User: The target is the LPS-assembly lipoprotein LptE from Methylocaldum.

Target sequence: MLSACGYHLRGSLPPTMLAKTFFVEGVGRGDPFLREFSRILSYTGGSVTATPGQAGAVIHVVHVRQDRRPIGLSKQGRANLFDLSYRLVYEVTTPQGEILLPREEIELKRDYFNDQTSPLSQTHEEVQIQQEMQREAAELMFRRLAYALNRPPEDES

Starting minibinder: GFSLERFERKMEKLLEKAKEYFEKEGDEDWRPMFVVAAVNVQFIAMAADYDPDSIDDLERAFRELLEIAERRGNEKKARFLRKLIELLRE

Structure prediction before any mutation:
Amino acid sequence: MLSACGYHLRGSLPPTMLAKTFFVEGVGRGDPFLREFSRILSYTGGSVTATPGQAGAVIHVVHVRQDRRPIGLSKQGRANLFDLSYRLVYEVTTPQGEILLPREEIELKRDYFNDQTSPLSQTHEEVQIQQEMQREAAELMFRRLAYALNRPPEDES
Amino acid sequence: GFSLERFERKMEKLLEKAKEYFEKEGDEDWRPMFVVAAVNVQFIAMAADYDPDSIDDLERAFRELLEIAERRGNEKKARFLRKLIELLRE
């Protein structure tokens, strides 16, 4: 009776997100990306650890960069259209350095118009867009890690 | 069969419905709960080779996750998933 207990074998059961612990290096403890990532993990029963020895996996953030570039000018020659970008490059290993997920990149971009007639509204919009990009990056990393670290083997595709 | 692109498109549509409902309710935790649920449903749908364009297949995947939440006594997660299933079929 080990023929897989029916047509949708136990392996098709909903994945319990592995209650894995992660150590994240390359970003500070107050980094908004890390805060959002930790918040998502808490809903899986997982956590970000204080040391790599407590973790089942180490996330190495190799590079993180936020840029704000003017891409348009007003008639007065002042910048009024901006390209916001967020780029995060990371890889994942065991605490001993064995590669679990080779180098990955997350890059997010948004445009926004800086209407100088309402400076307070412009400030709120930029903050909002930055928060959205940081949340999206944490969500993308979580999804990629869940897929890569919990995916069944596919040696026949 | 399963397609990640089509699944993500369906989850984006469901996310918009969830945003409309849960923000009106003042729920601050709905979005991280949604992200976790969508990932779990993705795994279920992938493993079963469900068609993301089939509402019945998507609901089946969500109900498998709901059964786990109910067995574990996680009432907050169970209520959340029941609402997502309702929104899915709207």

All structures and outcomes here are computed predictions, not measurements.

Binder Arg31 forms a salt bridge with target Glu139 and lies against the like-charged Arg135, while binder Phe43 touches target Ala146. True or false: Arg31→Leu + Phe43→Asn is predicted to bind about as well as the start?

Advisor: False; predicted binding is far worse, with no reliable placement on the target. Losing the salt bridge, the aromatic contact or both could be responsible.

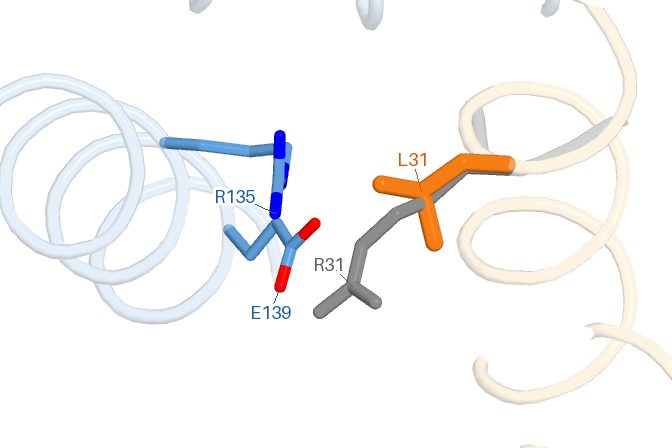
Arg31→Leu is overlaid on the earlier pose near target Arg135 and Glu139, with the old side chain gray, the new one orange and target residues blue. Throughout, dashed lines are the polar contacts of just the one model drawn; only those that persist from model to model count as bonds in the text.

User: Does Arg31→Lys + Phe43→Met, at those same positions, enhance predicted affinity?

Advisor: No, it diminishes it. The binder shifts, with Lys31 still pairing with target Glu139 and Met43 touching target Pro15, Ala146 and Asn150. These contacts don't explain the decline.

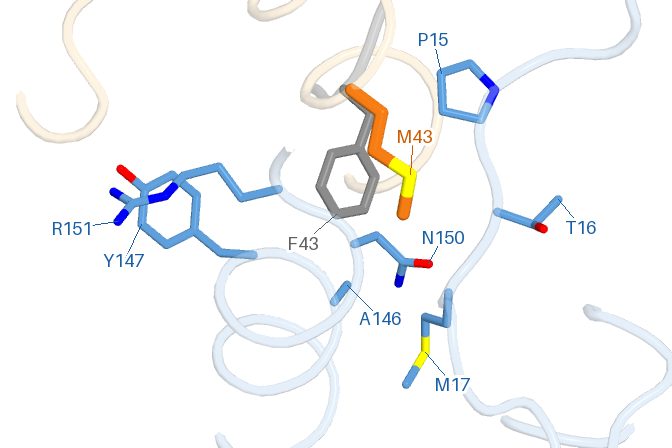
Phe43→Met is shown with target Pro15, Ala146 and Asn150.

User: Binder Asn40 only grazes target Pro15 and Met17. Would Asn40→Met + Phe43→Leu be expected to bind more weakly or more strongly?

Advisor: Probably neither. In a shifted pose, Met40 finds no stable partner and Leu43 rests on target Asn150, perhaps trading one small contact for another. The start remains the best design so far.

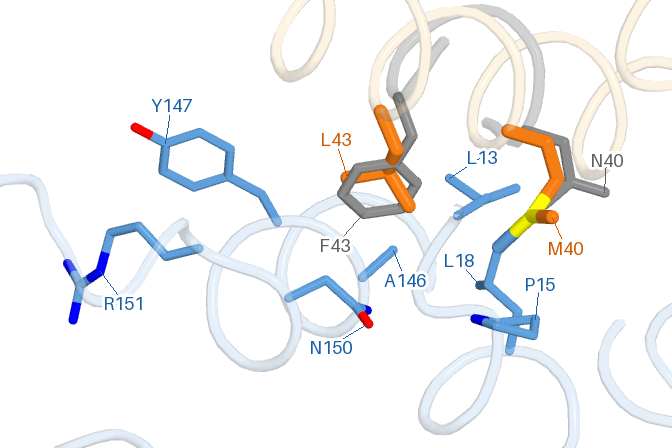
Phe43→Leu and Asn40→Met appear near target Pro15, Ala146 and Asn150.

User: Binder Gln42 just brushes target Tyr147. True or false: Gln42→Arg leaves predicted binding about equal?

Advisor: False; it is far worse, and no convincing complex emerges. A long, positive side chain may be hard to accommodate near target Arg143 in this pose.

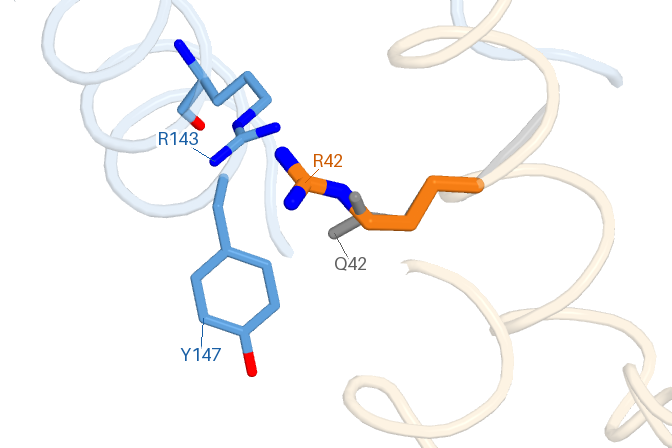
Gln42→Arg is overlaid on the earlier pose beside target Arg143 and Tyr147.

User: Does Asn40→Tyr, beside target Pro15 and Met17, enhance modelled affinity?

Advisor: No, it is comparable. Tyr40 lies against target Pro15, as aromatic rings often do with proline, but this apparently adds little and is not kept.

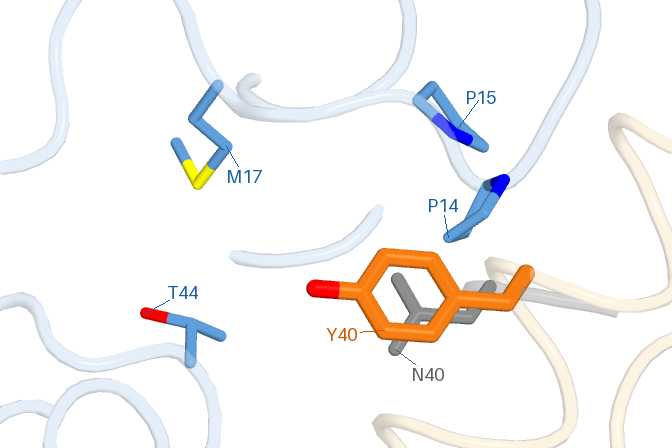
Asn40→Tyr is shown with target Pro14, Pro15 and Met17.

User: Glu64, in the binder's third helix, scarcely reaches target Ser12. Would Glu64→Arg weaken or strengthen predicted binding?

Advisor: Weaken it greatly, most likely. The mutant has no dependable pose. So faint a contact doesn't explain that, though reversing the charge might disturb the binder itself.

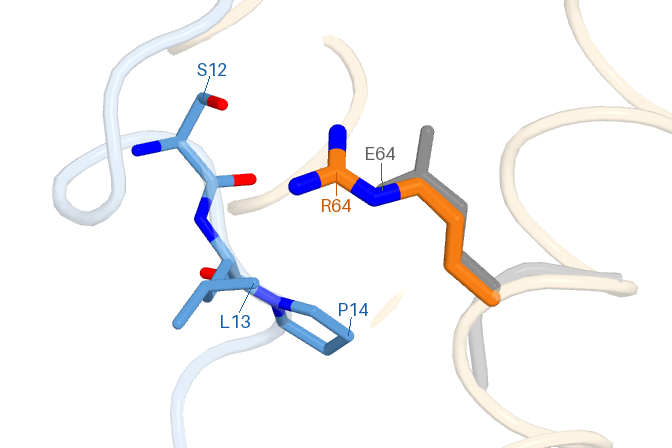
Glu64→Arg is overlaid on the earlier pose near target Ser12, Leu13 and Pro14.

User: In the binder's second helix, Pro32 sits against target Arg39, Ile40 and Tyr43, while Ala38 has no steady partner. True or false: Pro32→Ala + Ala38→Arg leaves predicted binding about equal?

Advisor: False; it is better, and both replacements are carried forward. Ala32 touches target Ile40 and Tyr43, and a shift brings binder Val36 and Asn40 against target Pro153, with Asn40 hydrogen bonding to its backbone. Arg38 lands near target Arg143, a like charge. Alanine may suit the helix better than proline, but neither replacement can be credited alone.

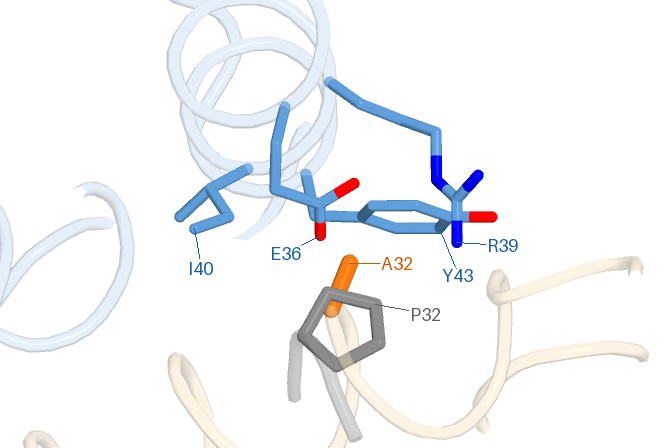
Pro32→Ala is shown with target Arg39, Ile40 and Tyr43.

User: Binder Asp29 makes a salt bridge with target Arg39 and a hydrogen bond to target Tyr43. Does Asp29→Met enhance predicted affinity over the best design so far?

Advisor: No, it diminishes it. Methionine touches both residues but makes neither polar bond, which probably accounts for the loss. The binder also moves, and its Lys77 loses a hydrogen bond to the backbone of target Tyr43.

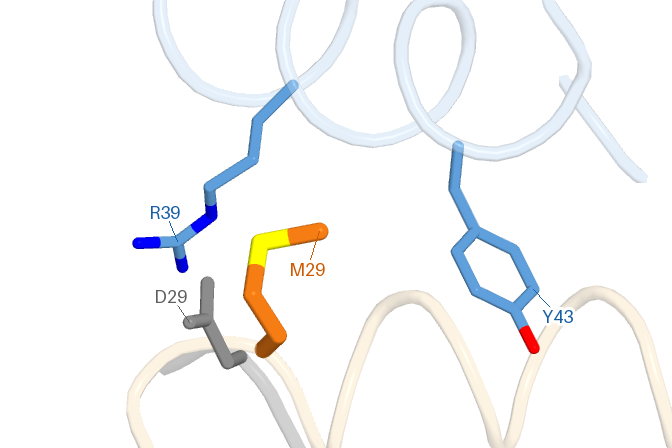
Asp29→Met appears beside target Arg39 and Tyr43.

User: Binder Leu4 has no lasting target contact, while Phe43 now lies against target Ala146, Tyr147, Asn150, Arg151 and Pro152. Would Leu4→Ile + Phe43→Tyr be expected to bind more weakly or more strongly?

Advisor: Probably neither, so it is not kept. Ile4 still has no partner, and Tyr43 meets target Pro15. The shifted binder gains packing on target Arg143 and loses some on Pro153, changes that may cancel.

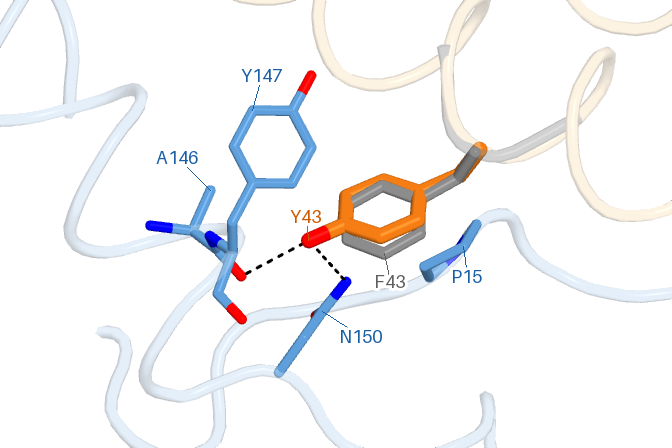
Phe43→Tyr is shown near target Pro15 and Tyr147, with the old binder overlaid on the new pose.

User: Glu8, in the binder's first helix, forms a salt bridge with target Arg143. True or false: Glu8→Asp leaves predicted binding about equal?

Advisor: True. The shorter aspartate hardly reaches target Arg143 or Tyr147, while binder Val35 gains contact with that arginine. The bridge seems dispensable here, though Glu8 stays.

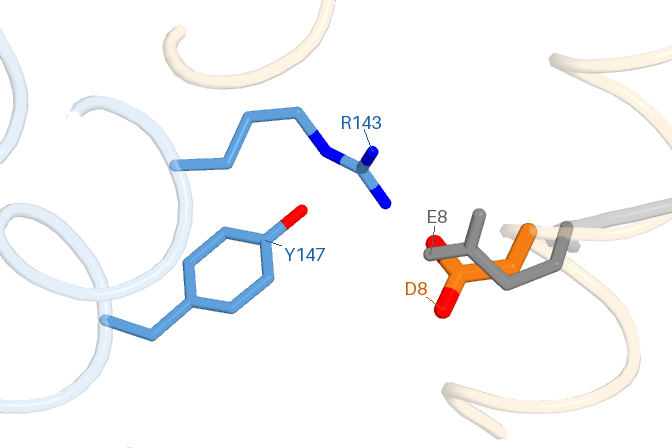
Glu8→Asp appears beside target Arg143 and Tyr147.

User: Binder Val35 touches target Glu139 and Phe142, and binder Val36 touches target Thr44, Phe142 and Pro153. Does Val35→Asn + Val36→Met enhance modelled affinity?

Advisor: No, it falls sharply, and the binder has no clear placement. The patch around target Phe142 may tolerate polarity or extra length poorly; this pair cannot tell us which.

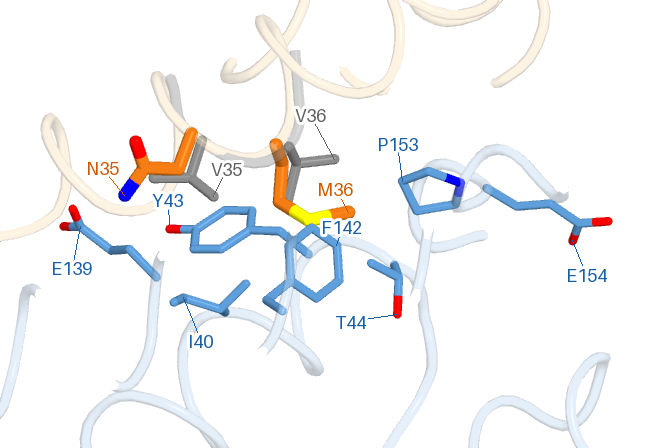
Val35→Asn and Val36→Met are overlaid on the earlier pose near target Thr44, Glu139 and Phe142.

User: Binder Arg72, in the third helix, hydrogen bonds to the backbone of target Asp155. Would Val36→Leu + Arg72→Ala weaken or strengthen predicted binding?

Advisor: Most likely weaken it, by a lot. Leu36 touches target Tyr43, Thr44 and Phe142, but Ala72 holds nothing, and the shifted binder loses its hydrogen bond to target Pro153 too. Either leucine's bulk or the missing arginine could be the cause.

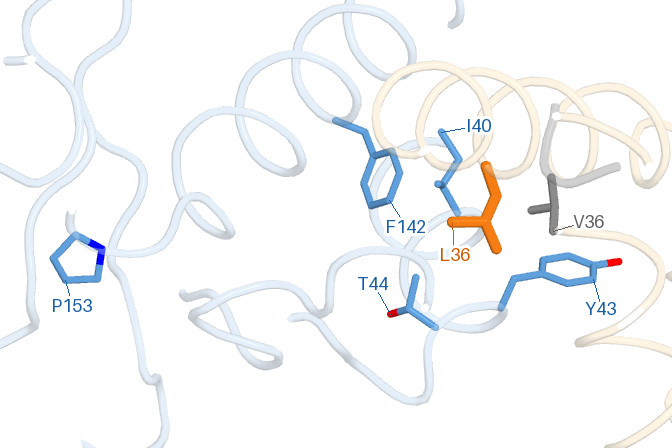
Val36→Leu is shown with target Tyr43, Thr44 and Phe142.

User: Asp29→Glu + Phe43→Leu alters the binder's contacts with target Arg39 and Tyr43 and around target Tyr147. True or false: predicted binding stays about equal?

Advisor: False; it is far worse. Glu29 only skims target Arg39 and Tyr43, Leu43 keeps just target Asn150, and the pose moves. Charge alone may not suffice at position 29, although losing the ring could also contribute.

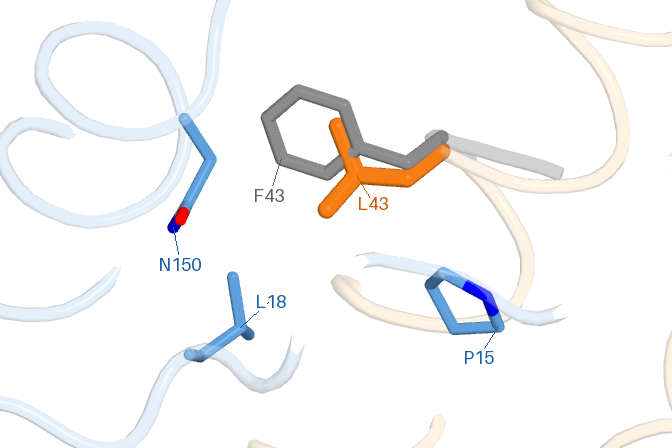
Phe43→Leu is shown near target Pro15, Leu18 and Asn150, with the old binder overlaid on the new pose.

User: Binder Gln42 now touches target Tyr147 and hydrogen bonds to it. Does Gln42→Arg enhance predicted affinity over the best design so far?

Advisor: Yes, and it is kept. Arg42 lies against target Tyr147, and a shift brings binder Val35 onto target Arg143 and binder Val39 onto target Ala146. The same replacement fares far worse in the starting design, so the pose that comes with Pro32→Ala + Ala38→Arg may be what lets arginine lie along the ring.

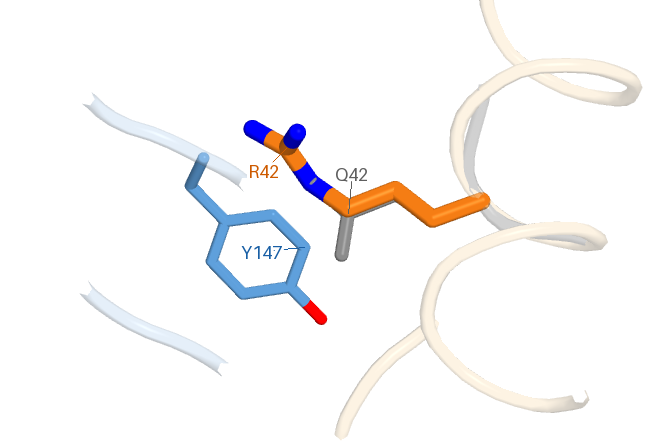
Gln42→Arg is shown beside target Tyr147, with the old binder overlaid on the new pose.

User: Binder Val36 now rests on target Thr44 and Phe142. Would Val36→Ser be expected to bind more weakly or more strongly?

Advisor: Far more weakly, most likely, with no settled pose. Serine is smaller and polar, so this single replacement suggests that the site needs nonpolar packing.

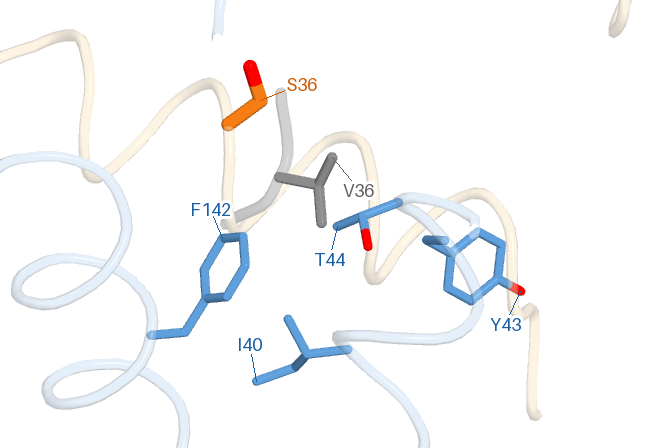
Val36→Ser is overlaid on the earlier pose near target Thr44 and Phe142.

User: Binder Asp29 still bonds with target Arg39 and Tyr43. True or false: Asp29→Phe leaves predicted binding about equal?

Advisor: False; it is far worse, without a trustworthy pose. Together with the methionine and glutamate mutants, this suggests that both aspartate's charge and its short reach matter.

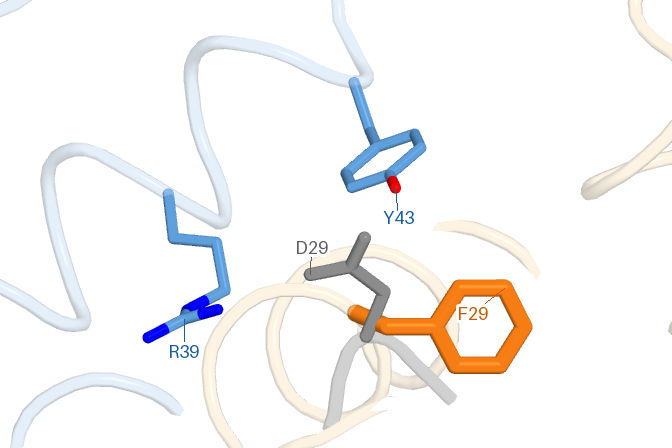
Asp29→Phe is overlaid on the earlier pose beside target Arg39 and Tyr43.

User: Binder Phe43 now touches target Ala146, Tyr147 and Asn150. Does Phe43→Asn enhance modelled affinity?

Advisor: No, it diminishes it. Asn43 makes only glancing contact with target Pro14 and Asn150. A small amide probably cannot cover this surface as a larger, more hydrophobic side chain does.

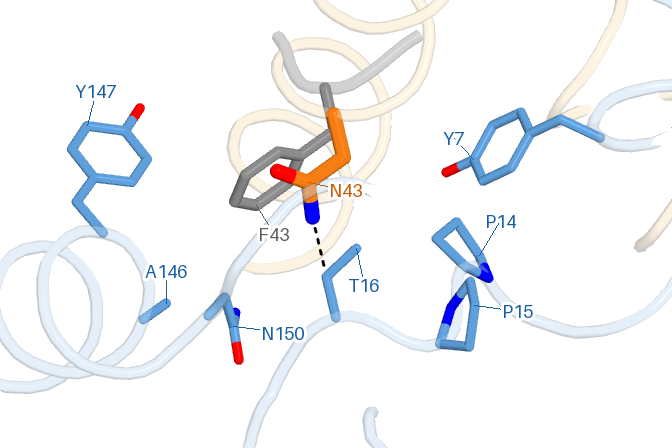
Phe43→Asn appears with target Pro14, Ala146, Tyr147 and Asn150.

User: Lys77, in the binder's fourth helix, hydrogen bonds to the backbone of target Tyr43. Would Lys77→Gln weaken or strengthen predicted binding?

Advisor: Strengthen it, most likely, so it is kept. Gln77 preserves the hydrogen bond and also rests against that tyrosine. As the pose shifts, binder Arg31 gains a salt bridge with target Glu132, while binder Phe43 leaves target Ala146. The added packing and charge pairing plausibly outweigh that loss.

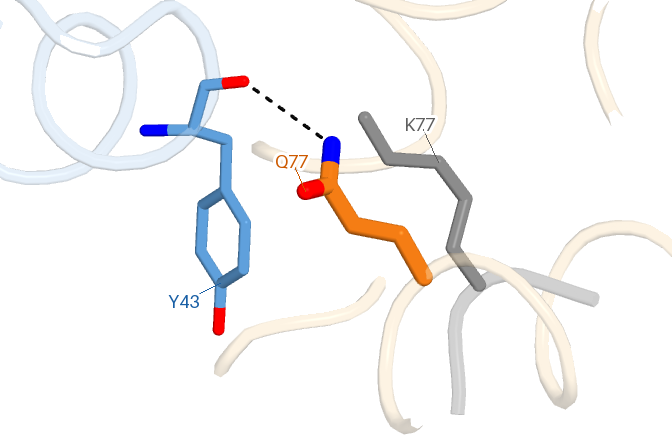
Lys77→Gln is shown beside target Tyr43.

User: Which design is best overall?

Advisor: The one with Pro32→Ala + Ala38→Arg + Gln42→Arg + Lys77→Gln. It has a confidently modelled interface and is predicted to bind far better than the start.

Final sequence: GFSLERFERKMEKLLEKAKEYFEKEGDEDWRAMFVVARVNVRFIAMAADYDPDSIDDLERAFRELLEIAERRGNEKQARFLRKLIELLRE

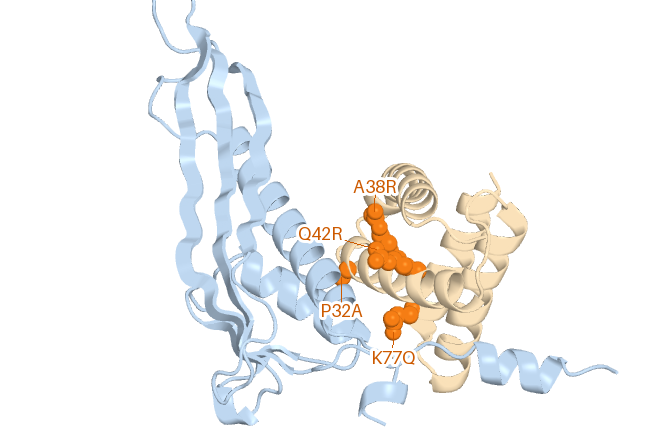
The final complex shows the target in pale blue and the binder in pale orange, with side chains that differ from the start as orange spheres.

User: What does this target want from a binder?

Advisor: The predictions favor an interface carried by the binder's second helix, with compact nonpolar residues at its center: Ala32 on target Ile40 and Tyr43, and Val35, Val36 and Val39 around target Phe142. Polar contacts flank them, with binder Asp29 engaging target Arg39 and Tyr43, and binder Arg31 pairing with target Glu132 and Glu139. Farther along, the large side chains of binder Arg42 and Phe43 cover target Tyr147, though that arginine helps only with Ala32 and Arg38 already present. From the fourth helix, a neutral Gln77 is preferred to lysine against target Tyr43.

The predictions argue against hydrophobic replacements for binder Asp29, small polar residues at binder positions 36 and 43, and arginine in place of binder Glu64.